Student: The target is a DUF2442 domain-containing protein from the Terrabacteria group: MLNFPNVKHVSPLPEQRIEIQYENGETKIFDVSPYIKGSWYGQLANPDIFATVHPAGDTVMWRDGQDIAPHELYELSTPA

The starting antibody Fv, numbered sequentially along each chain, is: VH: EVQLVQSGPELKKPGASVKVSCKASGYTFTGYGINWVRQAPGQGLEWMGWINTYTGKPTYADDFKGRFVFSLDTSVSTAYLQISSLKAEDTAVYYCERSIRLDNWGQGTLVTVSS VL: DIQVTQSPSSLSASVGDRVTITCITSTDIRRFLNWYQQKPGKVPKLLISGASRLEPGVPSRFSGSGSGTDFTLTISSLQPEDVATYYCLQSKFLPLTFGQGTKVEIK

Computed backbone of the complex, before any changes:
């Protein structure tokens, strides 16, 4: 089982993106928009819900429990 | 429309090498990783690993560390799987797929290794 | 590595029957489980993502349920075109792990 860095800090960005600061010192940008569909993840289209993003170990989570697979978050984000 | 188009079938002898291509279109290639999946005849699906298309860094499942090499040519939005020192048990269909939702698969490339 | 145990390995049912396929994971994967359909000679097709989200164009007779470690794919009324092998995939942890597949046939 592969491990990924823990998220230290995360901030919402325009256009349904998030800026992620990892505990290993990397800062990366992740595009959430491909996930924002359907009744569960579609709730993230609401800016008030989107702004609730917070660190959850090696990933991020929103208020109601939506999260991203750790490897997708880390590997598919791009350097800031 | 997202498309992944793979190279055609290959017939090889043991000991040879093969390079399978996977050409992507309809999206920003470096924004999504590429997974490789193997399916031996009559058997299930097996994740081989993936390549980060932004950095070029591959990650291999344990059984595929060695003779299997993932690579890219980002100028033509193409990922490659190279298998060296081919063995009969490498006979399989090899799929590429785009990461995020795992919903976009190439059509598969049959590699047949026989003496 | 996360183990994914899919059952049954095969089944045979009549048109109109309710079919249930299960996947059990060795650790909590929350809702990071996909279901794929692979018809003979075809590429796998994503049916269900996020344990329960029906993909566009997939007939409503397909449904998925579960979270954590126990997951189910249900075909409410089996049709002839549903003859295929079905796979679950856990996508929370690397390495990604497929179930061994369930071959569905018509009696």
């Amino acid at each position: 089982m592969l491990n990924f860095p823990n998220v230290k800090h995360v901030s919402p960005l325009p256009e349904q993106r998030i800026e992620i600061q990892y505990e290993n010192g990397e800062t990366k940008i992740f595009d959430v928009s491909p996930y924002i569909k359907g009744s569960w993840y579609g709730q993230l289209a609401n800016p008030d819900i989107f702004a609730t993003v917070h660190p959850a170990g090696d990933t991020v989570m929103w208020r109601d429990g939506q999260d991203i697979a750790p490897h997708e978050l880390y590997e598919l984000s791009t350097p800031a | 429309e997202v498309q992944l188009v793979q190279s055609g079938p290959e017939l090889k002898k043991p000991g040879a090498s093969v390079k399978v291509s996977c050409k992507a279109s309809g999206y920003t290639f470096t924004g999504y990783g590429i997974n490789w999946v193997r399916q031996a005849p009559g058997q299930g699906l097996e994740w081989m690993g993936w390549i980060n298309t932004y950095t070029g860094k591959p990650t291999y499942a344990d059984d595929f560390k060695g003779r299997f090499v993932f690579s890219l040519d980002t100028s033509v939005s193409t990922a490659y799987l190279q298998i060296s020192s081919l063995k009969a048990e490498d006979t399989a269909v090899y799929y590429c797929e785009r990461s995020i939702r795992l919903d976009n698969w190439g059509q598969g490339t049959l590699v047949t290794v026989s003496s | 590595d996360i183990q994914v145990t899919q059952s049954p390995s095969s089944l045979s049912a009549s048109v109109g029957d309710r079919v249930t396929i299960t996947c059990i994971t060795s650790t909590d994967i929350r809702r990071f489980l996909n279901w794929y359909q692979q018809k003979p000679g075809k590429v796998p097709k994503l049916l269900i993502s996020g344990a329960s989200r029906l993909e566009p164009g997939v007939p409503s007779r397909f449904s998925g349920s579960g979270s954590g470690t126990d997951f189910t794919l249900t075909i409410s009324s089996l049709q002839p075109e549903d003859v295929a092998t079905y796979y679950c995939l856990q996508s929370k942890f690397l390495p990604l792990t497929f179930g061994q597949g369930t071959k569905v046939e018509i009696k």

Tutor: All the structures and effects here are computed predictions, judged at the interface, rather than measurements.

Student: What happens with G to F at position 31 and S to G at position 99, both in VH?

Tutor: Predicted affinity decreases. In the parent, G31 in CDR-H1 has no steady target contact, and S99 in CDR-H3 only grazes the target's L76. The mutant cannot be docked reliably, so the cause is unclear.

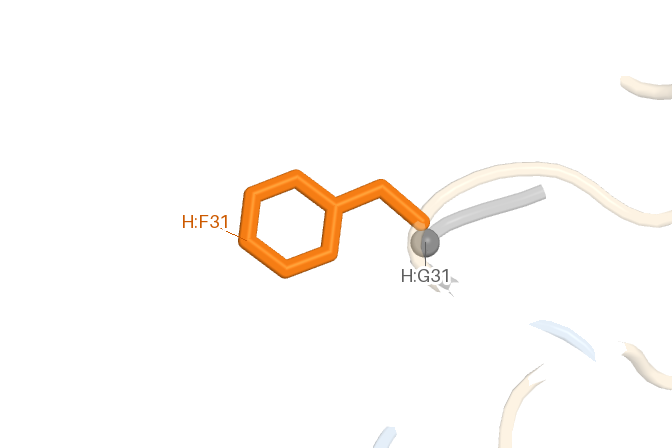
VH G to F at position 31, overlaid on the parent's pose, with the old side chain gray, the new one orange and no target residue (blue elsewhere) near enough to draw. Dashes in these pictures mark polar contacts in a single prediction; the text counts only contacts that most of the models share.

Student: And G to W at position 31 of VH, alone?

Tutor: That is also a predicted loss, again with an uncertain pose. Both designs put a large ring here, so the site may lack room or need glycine's flexibility.

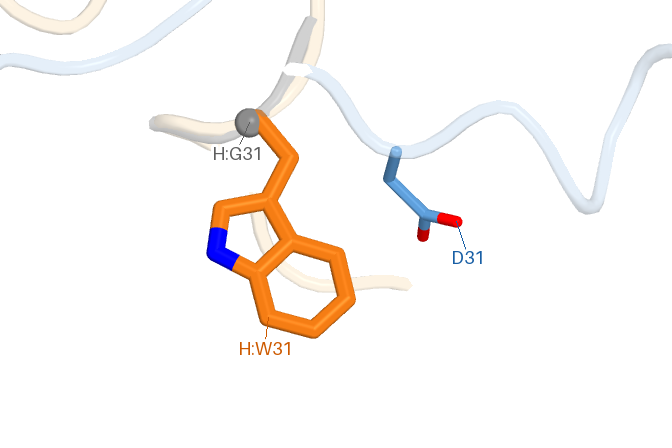
VH G to W at position 31, overlaid on the parent's pose, with target D31.

Student: What about R to Y at position 30 of VL?

Tutor: It is predicted to bind more weakly. R30 in CDR-L1 lies against the target's D67 and forms a salt bridge with it. Tyrosine's placement is uncertain, but a neutral side chain cannot supply that charge pairing.

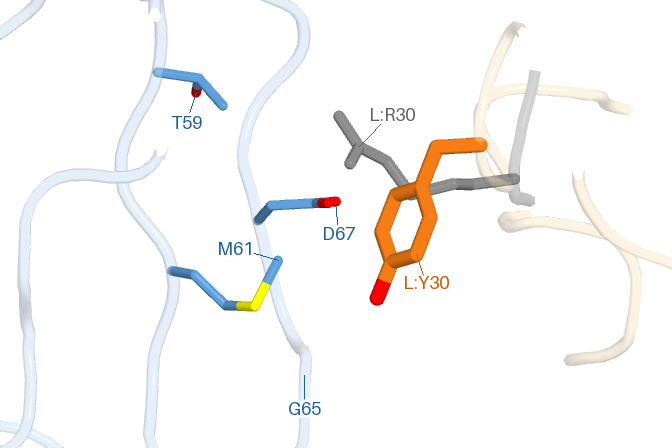
VL R to Y at position 30, with target T59, M61, G65 and D67.

Student: Suppose VH takes Y to H at position 54 and R to P at position 101.

Tutor: That gives a predicted gain and becomes the parent. H54 in CDR-H2 rests on the target's T78, as tyrosine does. In CDR-H3, R101 puts a positive charge beside the target's positive K37, whereas proline is neutral and just brushes it. Relief of that repulsion plausibly outweighs the VL contacts lost with target M1 and F4, though neither mutation is tested alone.

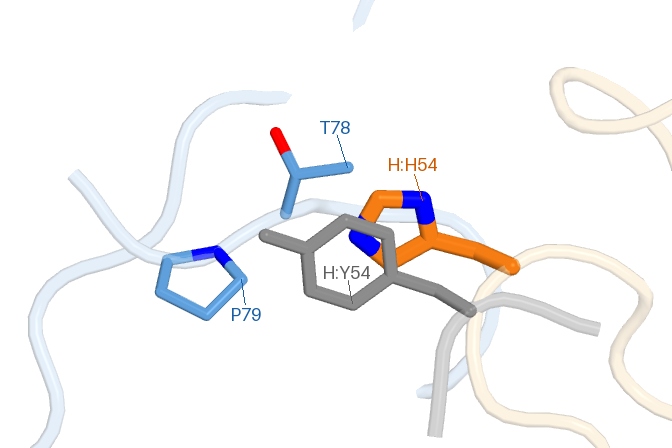
VH Y to H at position 54, with target T78 and P79.

Student: How does L to Y at position 94 of VL fare?

Tutor: Predicted affinity drops sharply. L94 in CDR-L3 nestles against the target's L2 and H71, with a backbone hydrogen bond to L2. Tyrosine yields no dependable pose, perhaps because its ring is too bulky here.

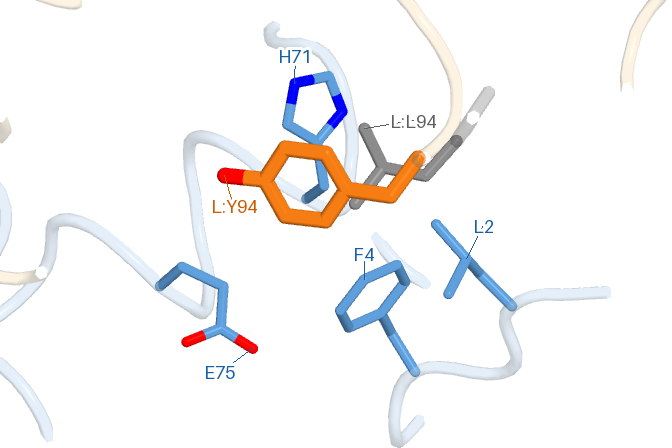
VL L to Y at position 94, with target L2, F4, H71 and E75.

Student: And L to I at that position?

Tutor: Predicted affinity is about unchanged, and the parent keeps leucine. Isoleucine loses the backbone hydrogen bond but still meets the target's L2 and H71, suggesting that a compact hydrophobic fit matters more than the bond.

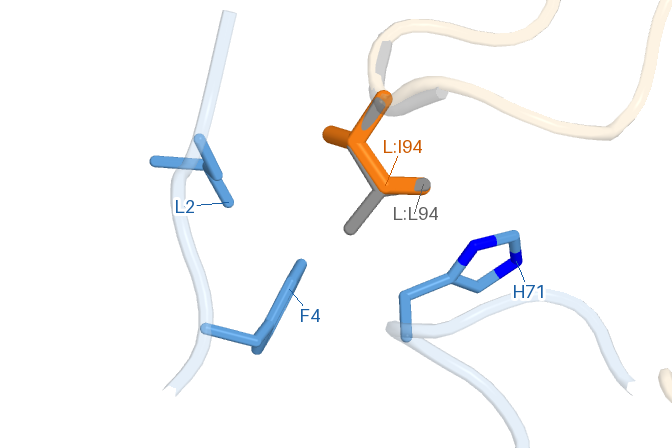
VL L to I at position 94, with target L2, F4 and H71.

Student: What does R to N at position 53 of VL do?

Tutor: It brings a large predicted gain and is carried forward. R53 in CDR-L2 only skims the target's K37, G38 and Y41. Asparagine hydrogen-bonds to the backbone of K37, S39, W40 and Y41, and sits against G38, W40 and Y41. Its short amide can both donate and accept hydrogen bonds, which seems to suit this loop.

Alongside it, VL L54 gains hydrogen bonds to target S39, and VH P101 settles on target P34. The cost is VH H54's contact with T78 and a salt bridge from VH K57 to target E75.

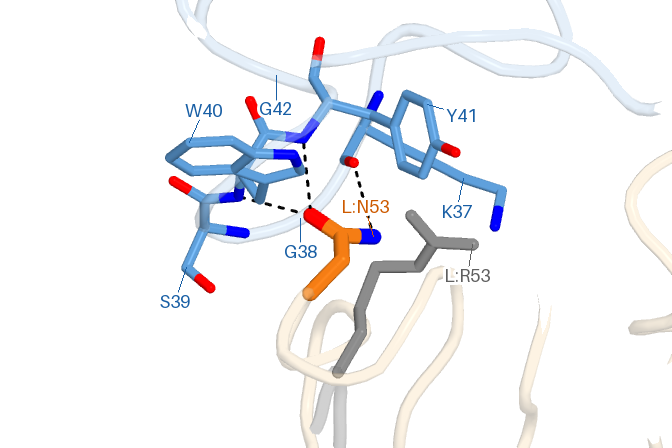
VL R to N at position 53, with the target stretch from K37 to G42.

Student: What about P to F at position 101 of VH, with S to T at position 52 of VL?

Tutor: The pair is predicted to destabilize the complex. Phenylalanine trades proline's contacts with target P34 and K37 for Y35 and Y41, while residue 52 stays marginal to S39 and W40. VH I100 also loses target E72, and VL S91 loses its hydrogen bond to H71. The ring may displace its neighbours, but the two effects cannot be separated.

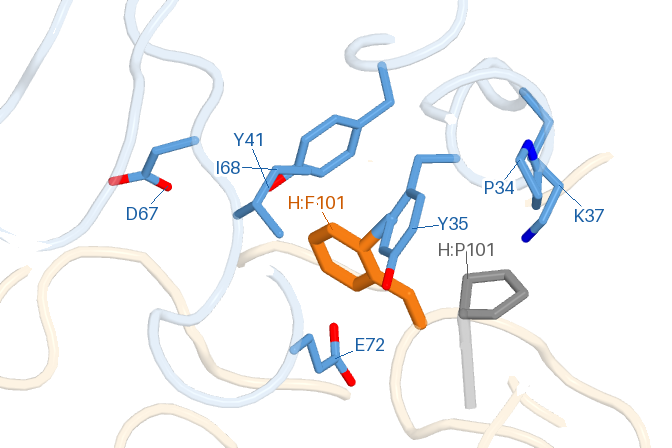
VH P to F at position 101, with target residues including P34, Y35, K37 and Y41.

Student: And L to N at position 54 of VL?

Tutor: This is a predicted loss. The hydrogen bonds to target S39 survive, since they use the binder's backbone, but nearby VL P56 loses contact with target G38. Leucine may help hold CDR-L2 in shape.

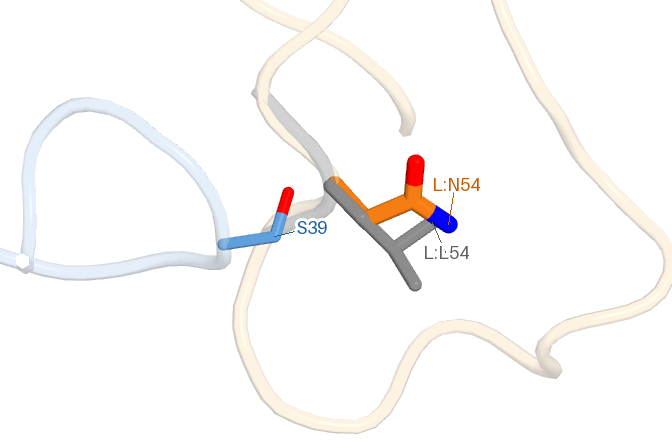
VL L to N at position 54, with target S39.

Student: Suppose VL takes R to K at position 30 and L to Y at position 94.

Tutor: The design is predicted to bind much more weakly. Lysine preserves the salt bridge to target D67. Tyrosine keeps leucine's contact with H71 and adds a hydrogen bond to it, and VH gains contacts with target D31 and T78. None of this explains the loss, though Y94 is suspect because it also fares badly alone.

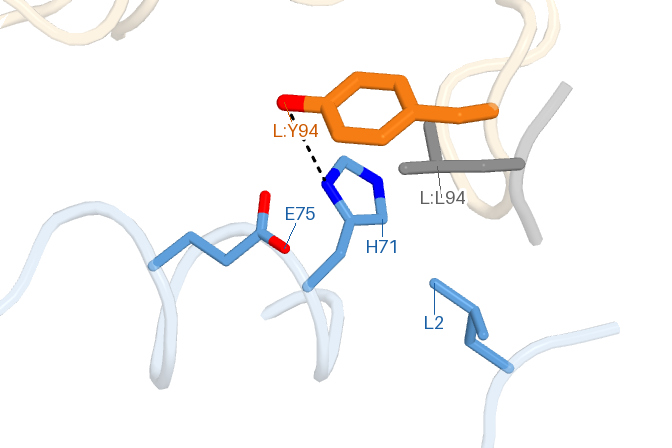
VL L to Y at position 94, with target L2, H71 and E75.

Student: What happens with N to W at position 53 of VL?

Tutor: Predicted affinity falls steeply. Tryptophan leans on the target's W40 but loses all of asparagine's hydrogen bonds to the loop. VL L54 also loses its backbone-to-backbone bond with S39. Extra surface apparently cannot replace that polar fit.

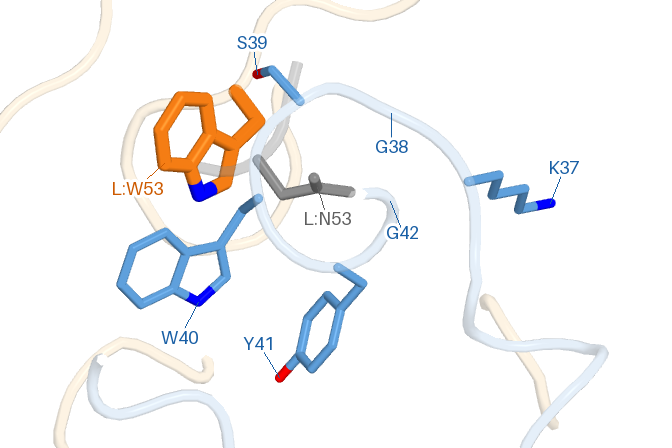
VL N to W at position 53, with the target stretch from K37 to G42.

Student: How about G to A at position 33 of VH, with S to P at position 49 of VL?

Tutor: That is a large predicted loss. Alanine, like glycine, hardly reaches target L76, while proline gives up serine's faint contact with Y41. VL N53 loses its bond to Y41, and CDR-H3 loses contacts with P34 and E72. A framework proline just before CDR-L2 could distort that loop, although the alanine may contribute too.

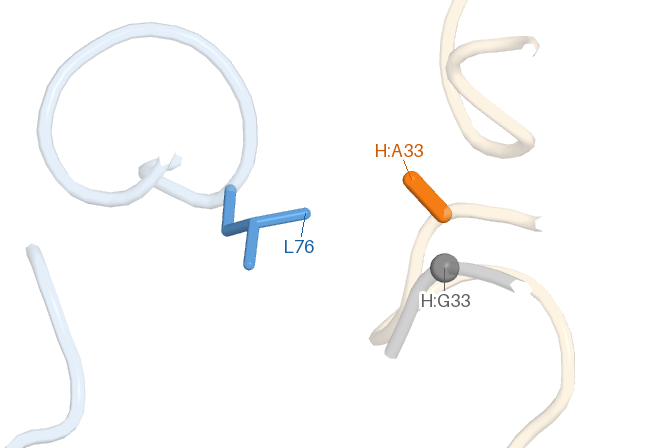
VH G to A at position 33, with target L76.

Student: And N to T at position 53 with K to M at position 92, both in VL?

Tutor: They are predicted to destabilize the complex strongly. Residue 92 remains at the fringe of target P70 and H71. Threonine merely grazes G38, so asparagine's network disappears, along with VL L54's bonds to S39. That is the likelier cause: a small polar side chain seems insufficient without the amide's geometry.

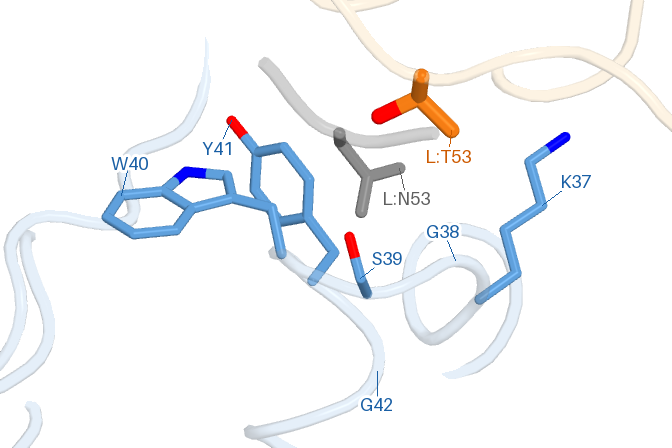
VL N to T at position 53, with the target stretch from K37 to G42.

Student: What does I to V at position 100 of VH do?

Tutor: It is predicted to bind about as tightly, and isoleucine stays. Valine keeps the contacts with target Y35, E72 and L76 and adds P34, so either branched hydrophobic residue appears to fit.

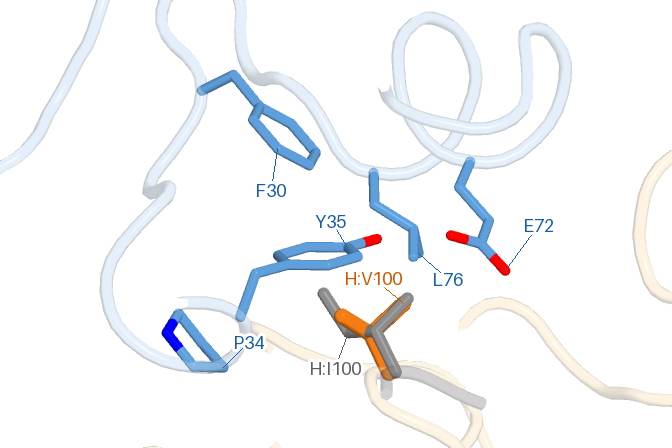
VH I to V at position 100, with target F30, P34, Y35, E72 and L76.

Student: And S to R at position 91 of VL?

Tutor: The predicted effect is neutral, and serine stays. The backbone hydrogen bond to target H71 persists, and arginine adds a salt bridge to E72. The cost of ordering and desolvating a long charged side chain may cancel the benefit.

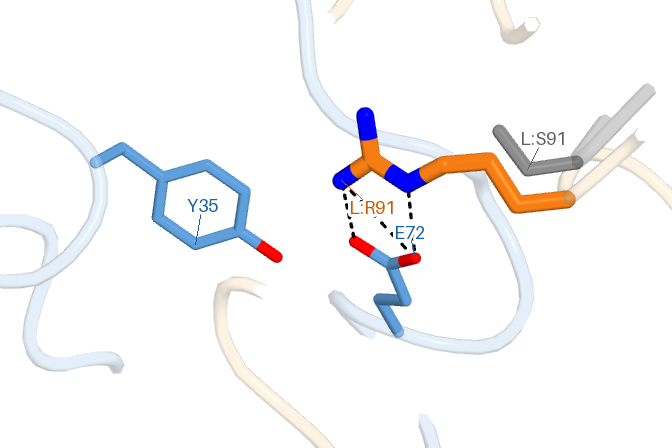
VL S to R at position 91, with target Y35 and E72.

Student: What about P to V at position 101 of VH, with R to Y at position 30 of VL?

Tutor: Predicted affinity decreases greatly. Valine keeps target K37 but swaps P34 for Y35. Tyrosine lies against M61 and D67 and hydrogen-bonds to the G65 backbone, but the D67 salt bridge is gone, as is VL S91's bond to H71. This fits tyrosine's earlier loss alone, though valine may share the blame.

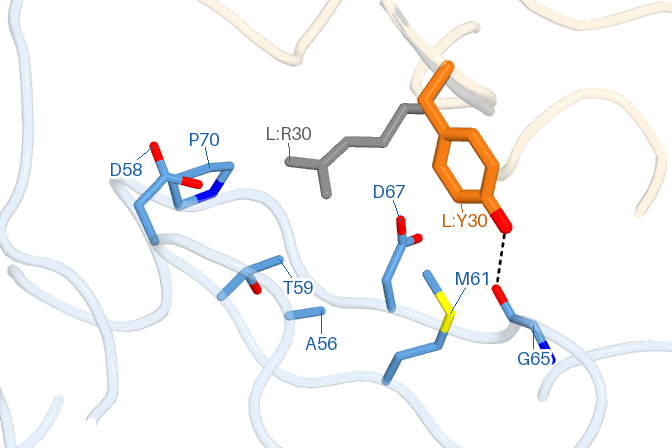
VL R to Y at position 30, with target residues including M61, G65 and D67.

Student: Suppose we take L to Y at position 102 of VH and K to R at position 92 of VL.

Tutor: The design is predicted to bind more tightly and becomes the parent. Leucine scarcely reaches target E72, whereas tyrosine presses against it and forms a hydrogen bond, as suits a hydroxyl facing a carboxylate. Residue 92 stays peripheral, now near A69 and H71. Tyrosine is the likelier contributor, but it is not tested alone.

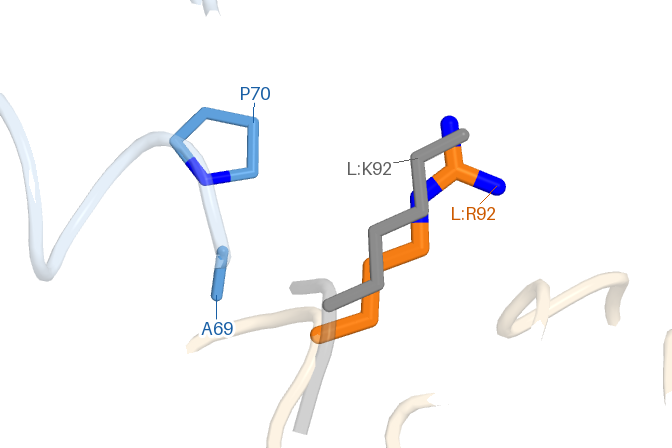
VL K to R at position 92, with target A69 and P70.

Student: And P to E at position 56 of VL?

Tutor: It is predicted to bind far more weakly. Proline rests on the target's K37 and G38, while glutamate finds no steady partner, despite the nearby lysine. VL N53 loses its bond to Y41, and CDR-H3 loses contacts with F30 and P34. Proline's rigid ring probably helps seat CDR-L2.

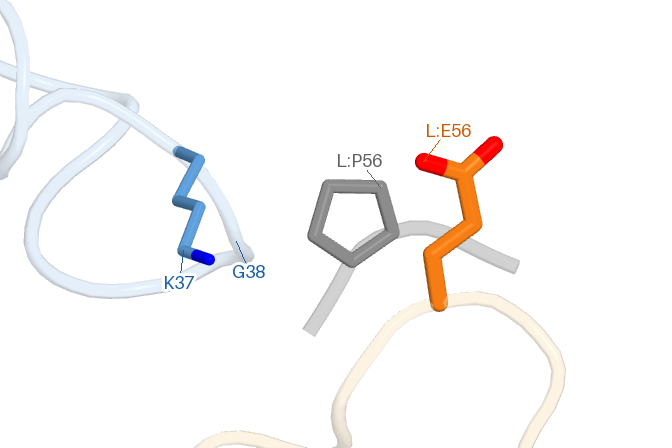
VL P to E at position 56, with target K37 and G38.

Student: Which design is best overall?

Tutor: The one carrying H54, P101 and Y102 in VH, with N53 and R92 in VL. It shows a large predicted gain over the start, and its modelled interface is confident: VH: EVQLVQSGPELKKPGASVKVSCKASGYTFTGYGINWVRQAPGQGLEWMGWINTHTGKPTYADDFKGRFVFSLDTSVSTAYLQISSLKAEDTAVYYCERSIPYDNWGQGTLVTVSS VL: DIQVTQSPSSLSASVGDRVTITCITSTDIRRFLNWYQQKPGKVPKLLISGASNLEPGVPSRFSGSGSGTDFTLTISSLQPEDVATYYCLQSRFLPLTFGQGTKVEIK

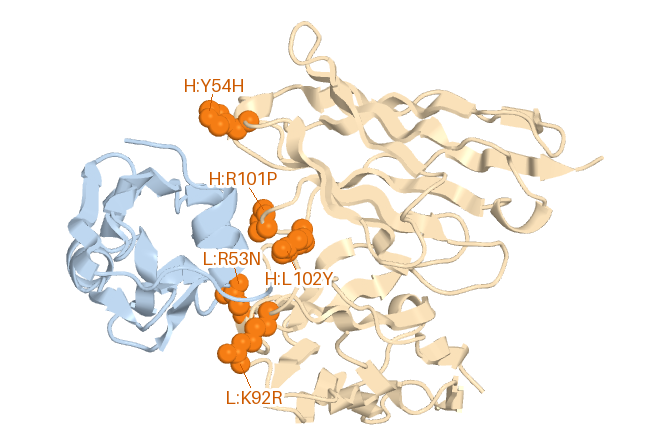
The final complex, with the target pale blue, the binder pale orange and side chains that differ from the start as orange spheres.

Student: So what does this target want from a binder?

Tutor: Above all, the predictions favor asparagine at VL 53, bonding to the target backbone from K37 to Y41, supported by VL L54 and P56. Target K37 suits acidic partners, here VL E55 and VH D103, with neutral P101 nearby in VH.

They favor a branched hydrophobic residue at VH 100 against Y35 and L76, probably tyrosine at VH 102 for E72, a positive charge at VL 30 for D67, and leucine or isoleucine at VL 94 against H71. VH W50 on target E75 and L76, and VL F32 on D67 to A69, persist but are never varied.

They disfavor large rings at VH 31, VL 53 and VL 94, positive charge beside K37, and mutations that loosen CDR-L2's hold on the target loop.